Mutations in a nanobody against a bacterial nuclease

The target was a bacterial putative pre-16S rRNA nuclease: MSRIEIDEFIKNLNKDAVLLCLDVGTKTIGLATGNLTSYTGSSLKTIRRTKFSLDYKALNDVIEDFNITALVIGYPLNMDGTENRQCQSVRDFARELENRGLRLPYLFWDERLSTDSVDRYLDESVSKRKAKEKGIVDAFAAQLILERVLNVIQEKHIA

The starting binder was this nanobody, numbered sequentially along its chain: DVQLVESGGGLVHPGGSLRLSCAASGRTFSTYAIGWFRQAPGKDREFVAAIFPYGDNAYYADSVQGRFTISRDNDKNSVYLQMNSLKPEDTAVYYCAASRVIIDLYLGVGKIYWGRGTQVTVSS

A model of the two together, with the target as the first chain:
Amino acid sequence: MSRIEIDEFIKNLNKDAVLLCLDVGTKTIGLATGNLTSYTGSSLKTIRRTKFSLDYKALNDVIEDFNITALVIGYPLNMDGTENRQCQSVRDFARELENRGLRLPYLFWDERLSTDSVDRYLDESVSKRKAKEKGIVDAFAAQLILERVLNVIQEKHIA
Amino acid sequence: DVQLVESGGGLVHPGGSLRLSCAASGRTFSTYAIGWFRQAPGKDREFVAAIFPYGDNAYYADSVQGRFTISRDNDKNSVYLQMNSLKPEDTAVYYCAASRVIIDLYLGVGKIYWGRGTQVTVSS
Repeated sequence: MSRIEIDEFIKNLNKDAVLLCLDVGTKTIGLATGNLTSYTGSSLKTIRRTKFSLDYKALNDVIEDFNITALVIGYPLNMDGTENRQCQSVRDFARELENRGLRLPYLFWDERLSTDSVDRYLDESVSKRKAKEKGIVDAFAAQLILERVLNVIQEKHIA
Repeated sequence: DVQLVESGGGLVHPGGSLRLSCAASGRTFSTYAIGWFRQAPGKDREFVAAIFPYGDNAYYADSVQGRFTISRDNDKNSVYLQMNSLKPEDTAVYYCAASRVIIDLYLGVGKIYWGRGTQVTVSS
């Protein structure tokens, strides 16, 4: 199991694949799931991070309970396409997953456009309540990332 | 499509408790986030609580935090709202709502399947 590119990722999927998308943050991990039947995602849960061993257990429970077969991990590039400290943190997180024995194929996915979509969805009147609702926003971000990947998969499978 | 039917509403004195139920039928319930909204006479419908499809992630409006608890039983396609320490300002029609998009429930926008509502009245 290792990081792979979108074309290799798609090539290794079968029609029964179930994807899990991770939006890995400092304090939370947003999760969304989807499959290759409807090509739509669902916001699934947000893990509140404490330490990696507990984060891993929570993630593994989801993987087992939903029979996840592949991962999509958001990759927080700068808008100019360059990498940053958050990108390194995401790579480190994926390495720790591998070190703990996770064997699923995974894809890093550029989340720059998904971030803009989240901001447009939130409006001024609702944001007053929203600091404590970050878990909802993070799960929604994961869903948007996943739906973009599902659209790409759908286009390549159909075309 | 998901069809939702609320039950458990009624009249209760201040400080009392009620438990609302939302039964779902139709498509796969386990991938839908479920929420509760309420609408008092003359006011806009407002968010009360929501629960993610998996695990125990639940979110509450400030006005009900600590008094209300949302839970779900996917085997029974049901969601519950335990309402404790009820106040007169909790009087409203309570609606169950479902969406594949948790933030849409939170904001009250987008593709949401609504129940028909159940009346809760808190009066001396």

The structures and binding effects described here, however plausible, were computed and not measured.

1. The first candidate had tyrosine in place of Phe52, alanine in place of Asn57 and tryptophan in place of Asp104. On the target, Phe52 had touched Leu44, Lys45, Ile136 and Ala139, while Asn57 had hydrogen-bonded to the Thr46 backbone and Asp104 to Tyr121. In predicted binding, this was a large step backward from the parent sequence. The complex could not be modelled reliably, and no single mutation could be blamed.

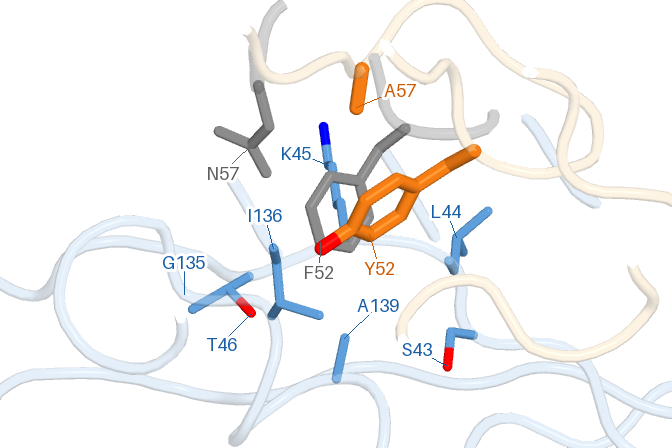
Tyrosine in place of Phe52 and alanine in place of Asn57 near target Leu44, Thr46 and Ile136, with old side chains gray, new ones orange and target residues blue. Dashes in these pictures mark polar contacts in a single prediction; the description keeps to bonds found in a majority of the models.

2. Next came asparagine in place of Tyr54 and tyrosine in place of Leu107. In CDR2, Tyr54 had hydrogen-bonded to the target's Leu44 backbone and Asp65, also touching Lys45, Val62 and Phe66. In CDR3, Leu107 had met target Tyr121 and Val126. The thing to know about this pair is that it greatly weakened the predicted interaction. No dependable pose emerged to explain why.

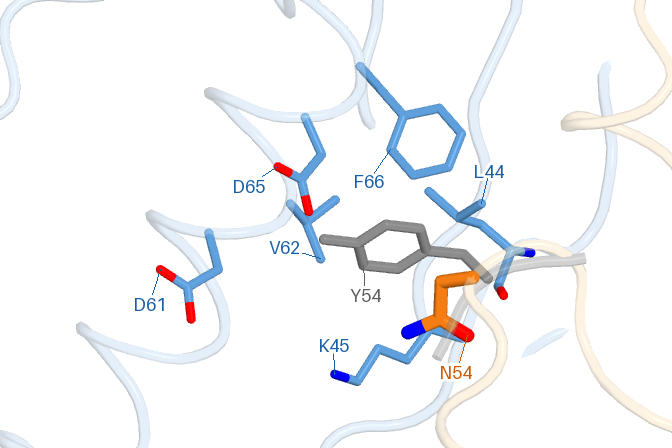
Asparagine in place of Tyr54, with target Leu44, Asp65 and Phe66.

3. This candidate combined serine in place of Tyr59, aspartate in place of Val101 and lysine in place of Tyr106. Both tyrosines had touched target Glu133 and Ile136, and the valine had met Phe140 and Gln143. Against the target, the variant was predicted to perform far worse than the parent sequence. Its placement was uncertain, but stripping away so much nonpolar surface at once may have been costly.

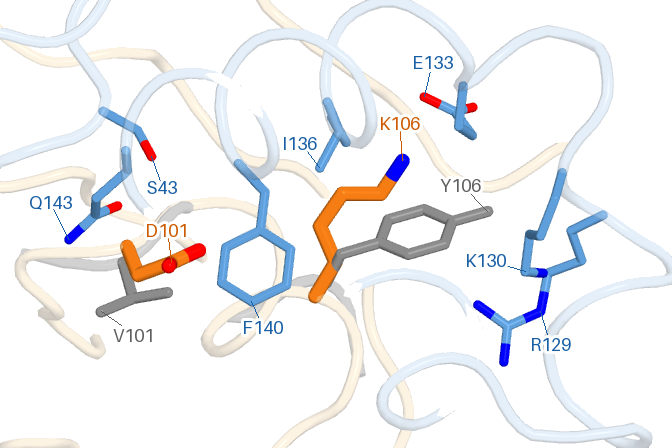
Lysine in place of Tyr106 and aspartate in place of Val101, laid onto the parent's pose near target Ile136 and Phe140.

4. Here the only mutation was lysine in place of Asn57, which had hydrogen-bonded to the target's Thr46 backbone. Once the binder took it on, its predicted engagement was severely impaired. No trustworthy pose remained. A long, positive side chain probably could not reproduce the short amide's bond, and may have been unwelcome near target Lys45.

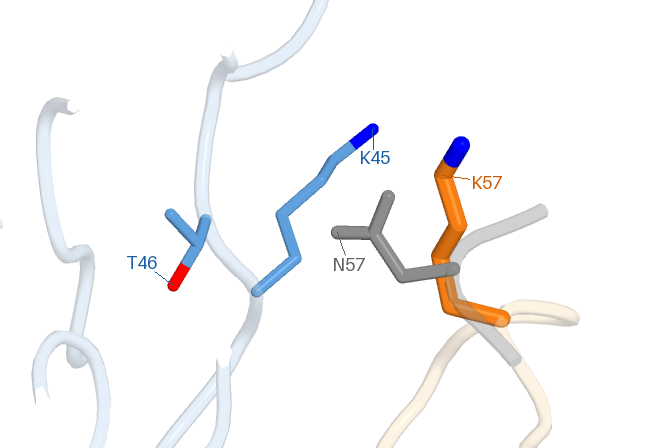
Lysine in place of Asn57, with target Lys45 and Thr46.

5. In CDR1, a candidate tried arginine in place of Ser30, which had made no steady contact with the target. In terms of predicted binding, this was an improvement, and it became the parent sequence. Arg30 hydrogen-bonded to the backbone of target Asp65 and lay against Phe66. Its length apparently let it reach a helix that serine could not.

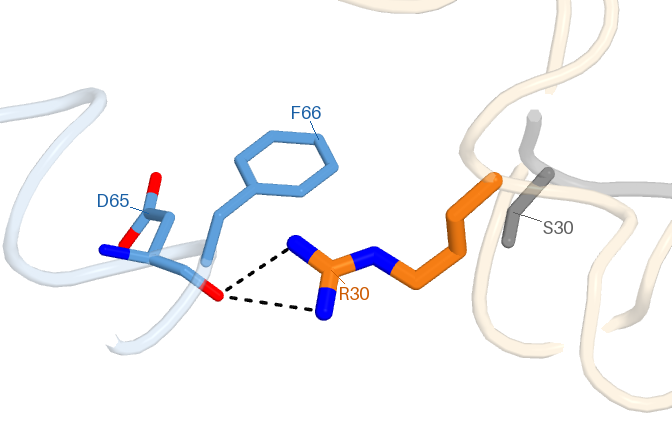
Arginine in place of Ser30, with target Asp65 and Phe66.

6. Leucine in place of Thr31 came with tryptophan in place of Val101. The threonine had only grazed the target around Ser42 and Phe66, and the valine had rested on Phe140. The pair left the predicted interaction essentially alone and was not kept. Leu31 met target Phe66, and Trp101 spread over Tyr121, Phe140 and Gln143. Losses elsewhere, including binder Arg100's bond to the target's Gly41 backbone, may have offset the gains.

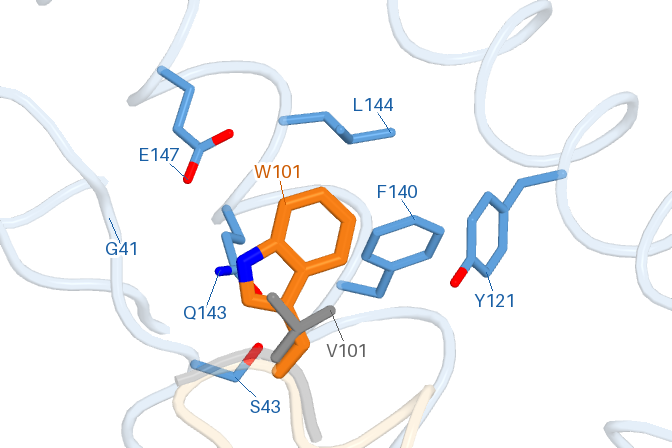
Tryptophan in place of Val101, with target Tyr121, Phe140 and Gln143.

7. The next candidate put glutamate in place of Pro53 and arginine in place of Tyr54. Both old residues had lain against the target strand at Leu44, the tyrosine also reaching Asp65 and Phe66. The variant was predicted to perform far worse than the parent sequence, and could not be placed with confidence. Losing proline's rigidity, or bringing charges onto a partly nonpolar patch, could have been responsible.

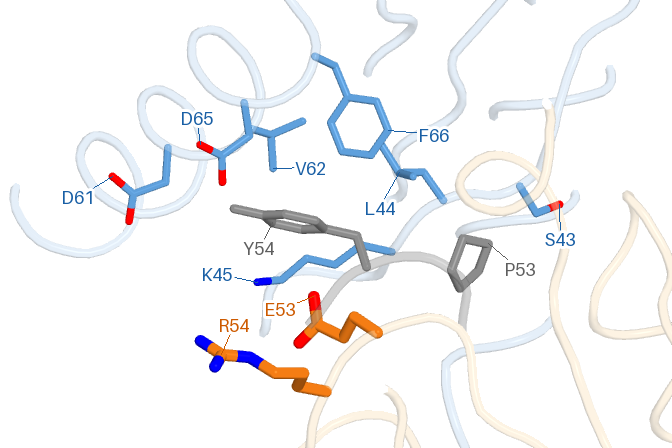
Arginine in place of Tyr54 and glutamate in place of Pro53, laid onto the parent's pose near target Leu44 and Asp65.

8. Another had tyrosine in place of Pro53, leucine in place of Tyr54 and valine in place of Tyr59. The first two positions had covered the target around Leu44, while Tyr59 had touched Lys134 and Ile136. With these mutations, expected engagement was badly impaired, and no reliable pose was found. Uncharged replacements had fared no better, so perhaps the loop's shape depended on its proline.

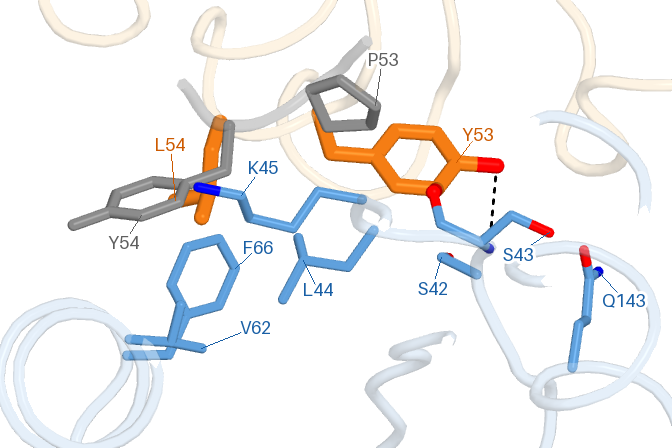
Leucine in place of Tyr54 and tyrosine in place of Pro53, with target Ser43, Leu44 and Phe66.

9. Then came alanine in place of Tyr54, with asparagine in place of Val101. The tyrosine had spanned target Leu44, Lys45, Val62, Asp65 and Phe66, and the valine had touched Phe140. In computed binding, this was an improvement, and both mutations entered the parent sequence. Ala54 kept the backbone hydrogen bond with target Leu44 and the contact with Lys45, while Asn101 still met Phe140. The tyrosine ring was evidently dispensable here, though the contacts did not explain the gain.

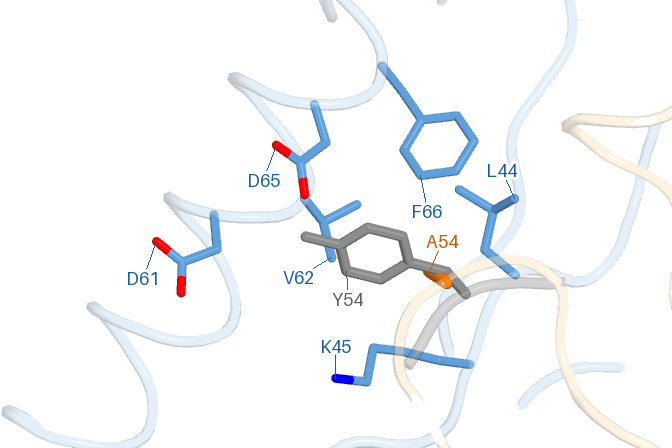
Alanine in place of Tyr54, with target Leu44, Lys45 and Phe66.

10. This candidate carried tyrosine in place of Arg30, tryptophan in place of Ala54 and tryptophan in place of Gly110. Arg30 had engaged target Asp65 and Phe66, Ala54 had bonded to the Leu44 backbone, and Gly110 had brushed Tyr121. The thing to know about the trio is that it sharply weakened the predicted interaction. The pose was unresolved, so crowding by the new rings was only a possible explanation.

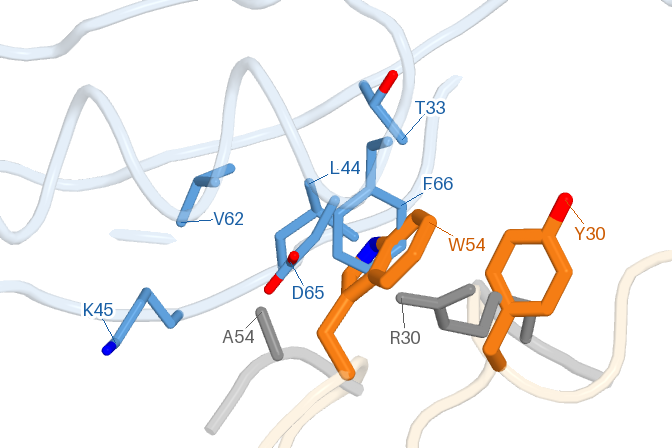
Tryptophan in place of Ala54 and tyrosine in place of Arg30, laid onto the parent's pose near target Asp65 and Phe66.

11. In CDR3, a candidate had leucine in place of Ile102, leucine in place of Ile103 and serine in place of Asp104. On the target, Ile102 had touched Ile136, Ile103 had nestled among Tyr121, Leu122, Ile136 and Phe140, and Asp104 had hydrogen-bonded to Tyr121. The variant was predicted to outperform the parent sequence, and replaced it. Each new residue kept the same partners. Leucine's different branching may have suited this hydrophobic patch, or shedding a charge may have helped, but the effects were not separated.

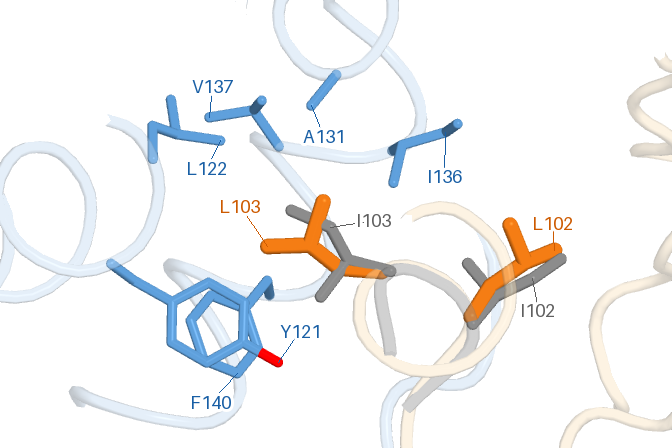
Leucines in place of Ile103 and Ile102, with target Tyr121, Leu122, Ile136 and Phe140.

12. Next were threonine in place of Arg100, tyrosine in place of Leu107 and glutamate in place of Gly110. Arg100 had touched target Thr40 and Ser42 and paired backbones with Ser43; Leu107 had met Ala131, and Gly110 had skimmed Tyr121. Predicted engagement was preserved, and the parent sequence stayed. Thr100 retained the backbone pairing and bonded to target Gln143, Tyr107 reached Val126 and Lys130, and Glu110 found no steady partner. Binder Ser104 lost its bond to target Tyr121, so gains and losses may have cancelled.

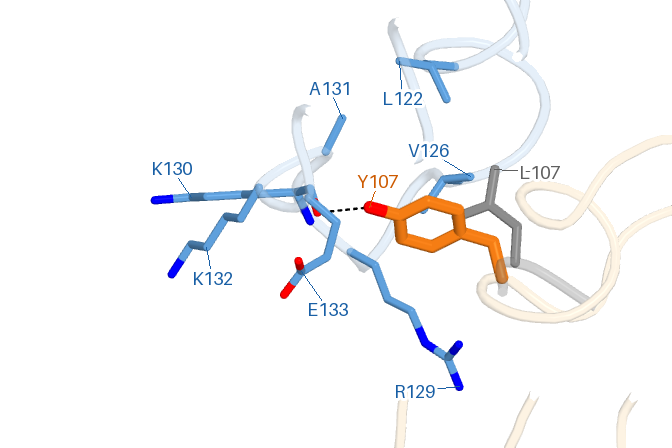
Tyrosine in place of Leu107, with target Val126, Lys130 and Ala131.

13. Back in CDR1, the mutation was isoleucine in place of Thr31, which now rested on target Phe66. In predicted binding, this was neither a gain nor a loss, and it was not carried forward. Ile31 made a backbone hydrogen bond to target Ser42, and binder Asp56 gained a salt bridge with target Lys45, but binder Arg30 left Phe66. The interface seemed merely to trade contacts.

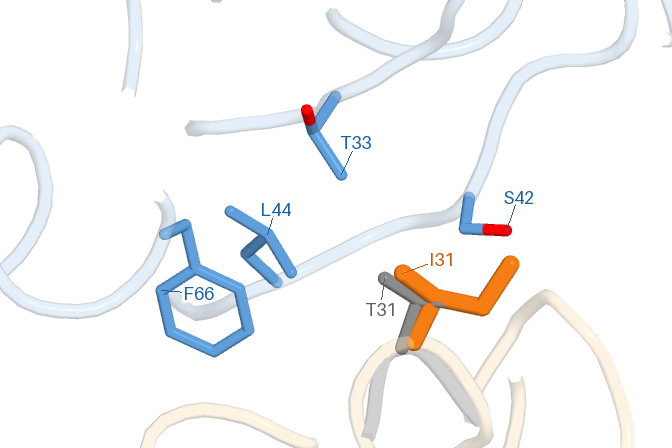
Isoleucine in place of Thr31, with target Ser42 and Phe66.

14. This candidate had glutamine in place of Phe52, phenylalanine in place of Asn101 and threonine in place of Leu103. Phe52 had covered target Ser43, Leu44, Lys45 and Ala139, Asn101 had met Phe140, and Leu103 had occupied the hydrophobic patch. Together the mutations greatly weakened the modelled interaction. Phe101 added target Gln143, but Gln52 and Thr103 made only glancing contact, and binder Ala54 lost its backbone bond to target Leu44. Making two nonpolar anchors polar probably contributed.

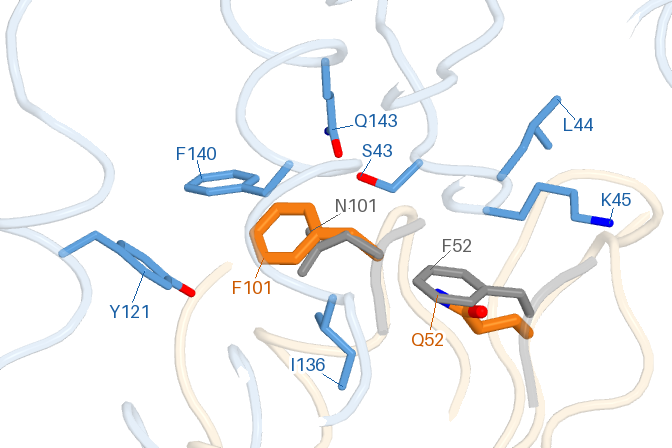
Glutamine in place of Phe52 and phenylalanine in place of Asn101, with target Leu44, Lys45 and Phe140.

15. A single mutation followed, tyrosine in place of Asn101, which had touched target Phe140. This variant was predicted to perform far worse than the parent sequence. Yet Tyr101 met both Phe140 and Gln143, and binder Tyr59 and Tyr106 gained contact with target Lys134. These contacts did not explain the loss, and size alone could not, since tryptophan had been tolerated here in an earlier background.

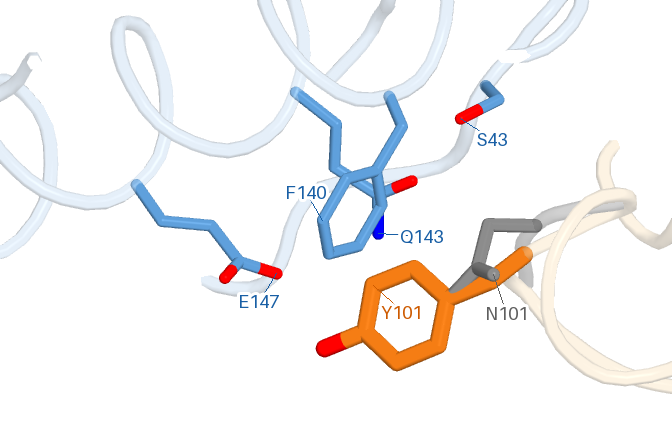
Tyrosine in place of Asn101, with target Phe140 and Gln143.

16. Glycine in place of Arg30 came with aspartate in place of Asn101 and valine in place of Leu103. Arg30 had leaned on target Phe66, Asn101 on Phe140, and Leu103 on Tyr121, Leu122, Ile136 and Phe140. With these mutations, expected engagement was impaired. Gly30 scarcely reached target Phe66, Asp101 stayed on Phe140, and Val103 gained Val137 but lost Tyr121 and Leu122. Shorter side chains at 30 and 103 plausibly cost useful packing.

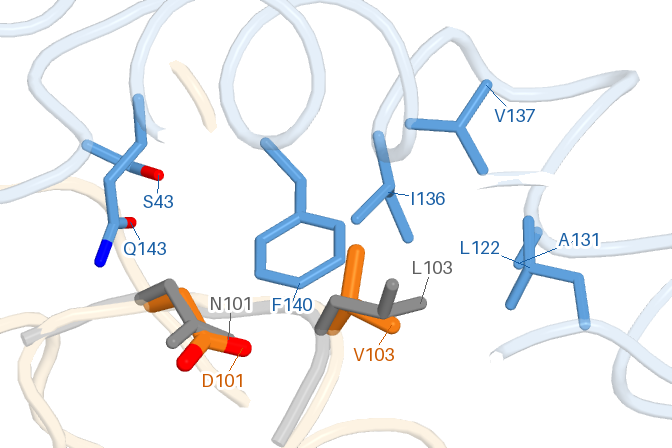
Valine in place of Leu103 and aspartate in place of Asn101, with target Leu122, Ile136 and Phe140.

17. Another candidate had only aspartate in place of Leu103, the residue lodged in that same hydrophobic patch. In predicted binding, it was a step backward from the parent sequence. Asp103 still touched target Ile136 and Phe140, but not Tyr121 or Leu122. Like threonine and valine, it seemed too short to span the patch, and its charge was probably costly to bury.

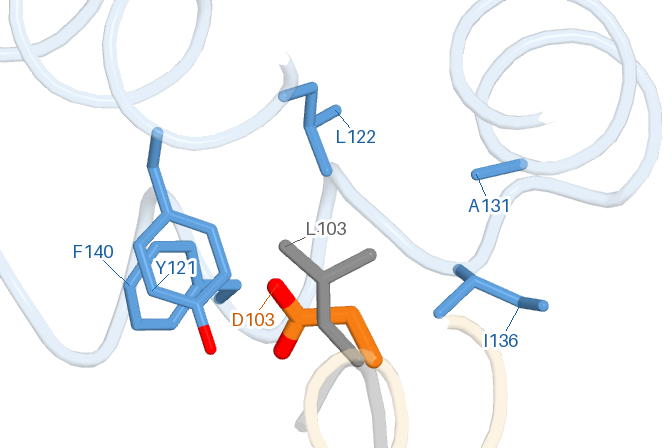
Aspartate in place of Leu103, with target Tyr121, Leu122, Ile136 and Phe140.

18. This candidate put aspartate in place of Tyr106, which had touched target Lys130, Ala131 and Ile136 and bonded to the Lys130 backbone. The mutation left the predicted interaction about as it was, and was not kept. Asp106 formed a salt bridge with target Arg129 and bonded to the Lys132 backbone. Beside this positively charged stretch, charge pairing apparently made up for the lost ring.

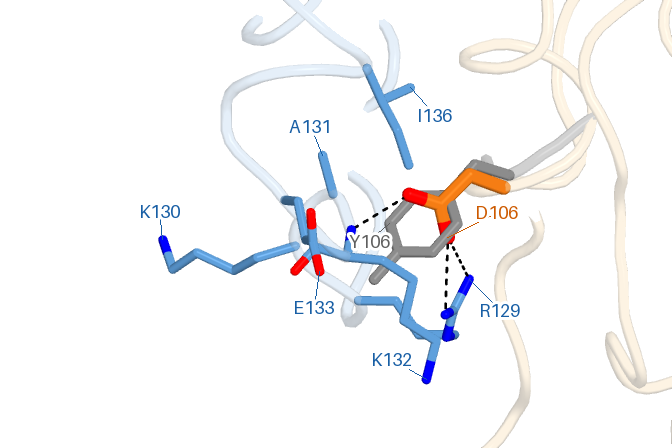
Aspartate in place of Tyr106, with target Arg129, Lys130 and Lys132.

The best design was candidate 11, which carried Arg30, Ala54, Asn101, Leu102, Leu103 and Ser104 and was predicted to bind far better than the starting nanobody: DVQLVESGGGLVHPGGSLRLSCAASGRTFRTYAIGWFRQAPGKDREFVAAIFPAGDNAYYADSVQGRFTISRDNDKNSVYLQMNSLKPEDTAVYYCAASRNLLSLYLGVGKIYWGRGTQVTVSS

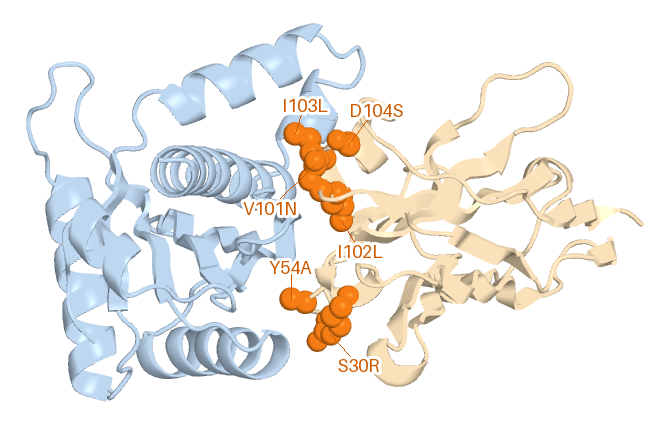
The final complex, with the target pale blue, the binder pale orange and the mutated side chains as orange spheres.

What, then, did this target want? The predictions favored backbone hydrogen bonds from binder positions 100 and 54 to target Ser43 and Leu44, supported by the binder's Phe52, Pro53 and a small alanine at 54. They favored asparagine at 57 for the target's Thr46 backbone, and arginine at 30 reaching toward target Phe66. In CDR3, they favored leucines at 102 and 103, the latter spanning target Tyr121, Leu122, Ile136 and Phe140, flanked by asparagine at 101 and serine at 104. Several of these preferences rested on mutations made together.

Binder positions 31, 100, 106 and 107 tolerated some alternatives. The clearest things to avoid were lysine at 57, tyrosine at 101 and a short or charged residue at 103, and every candidate that altered Phe52 or Pro53 also fared badly. Extra contacts alone did not guarantee better predicted binding.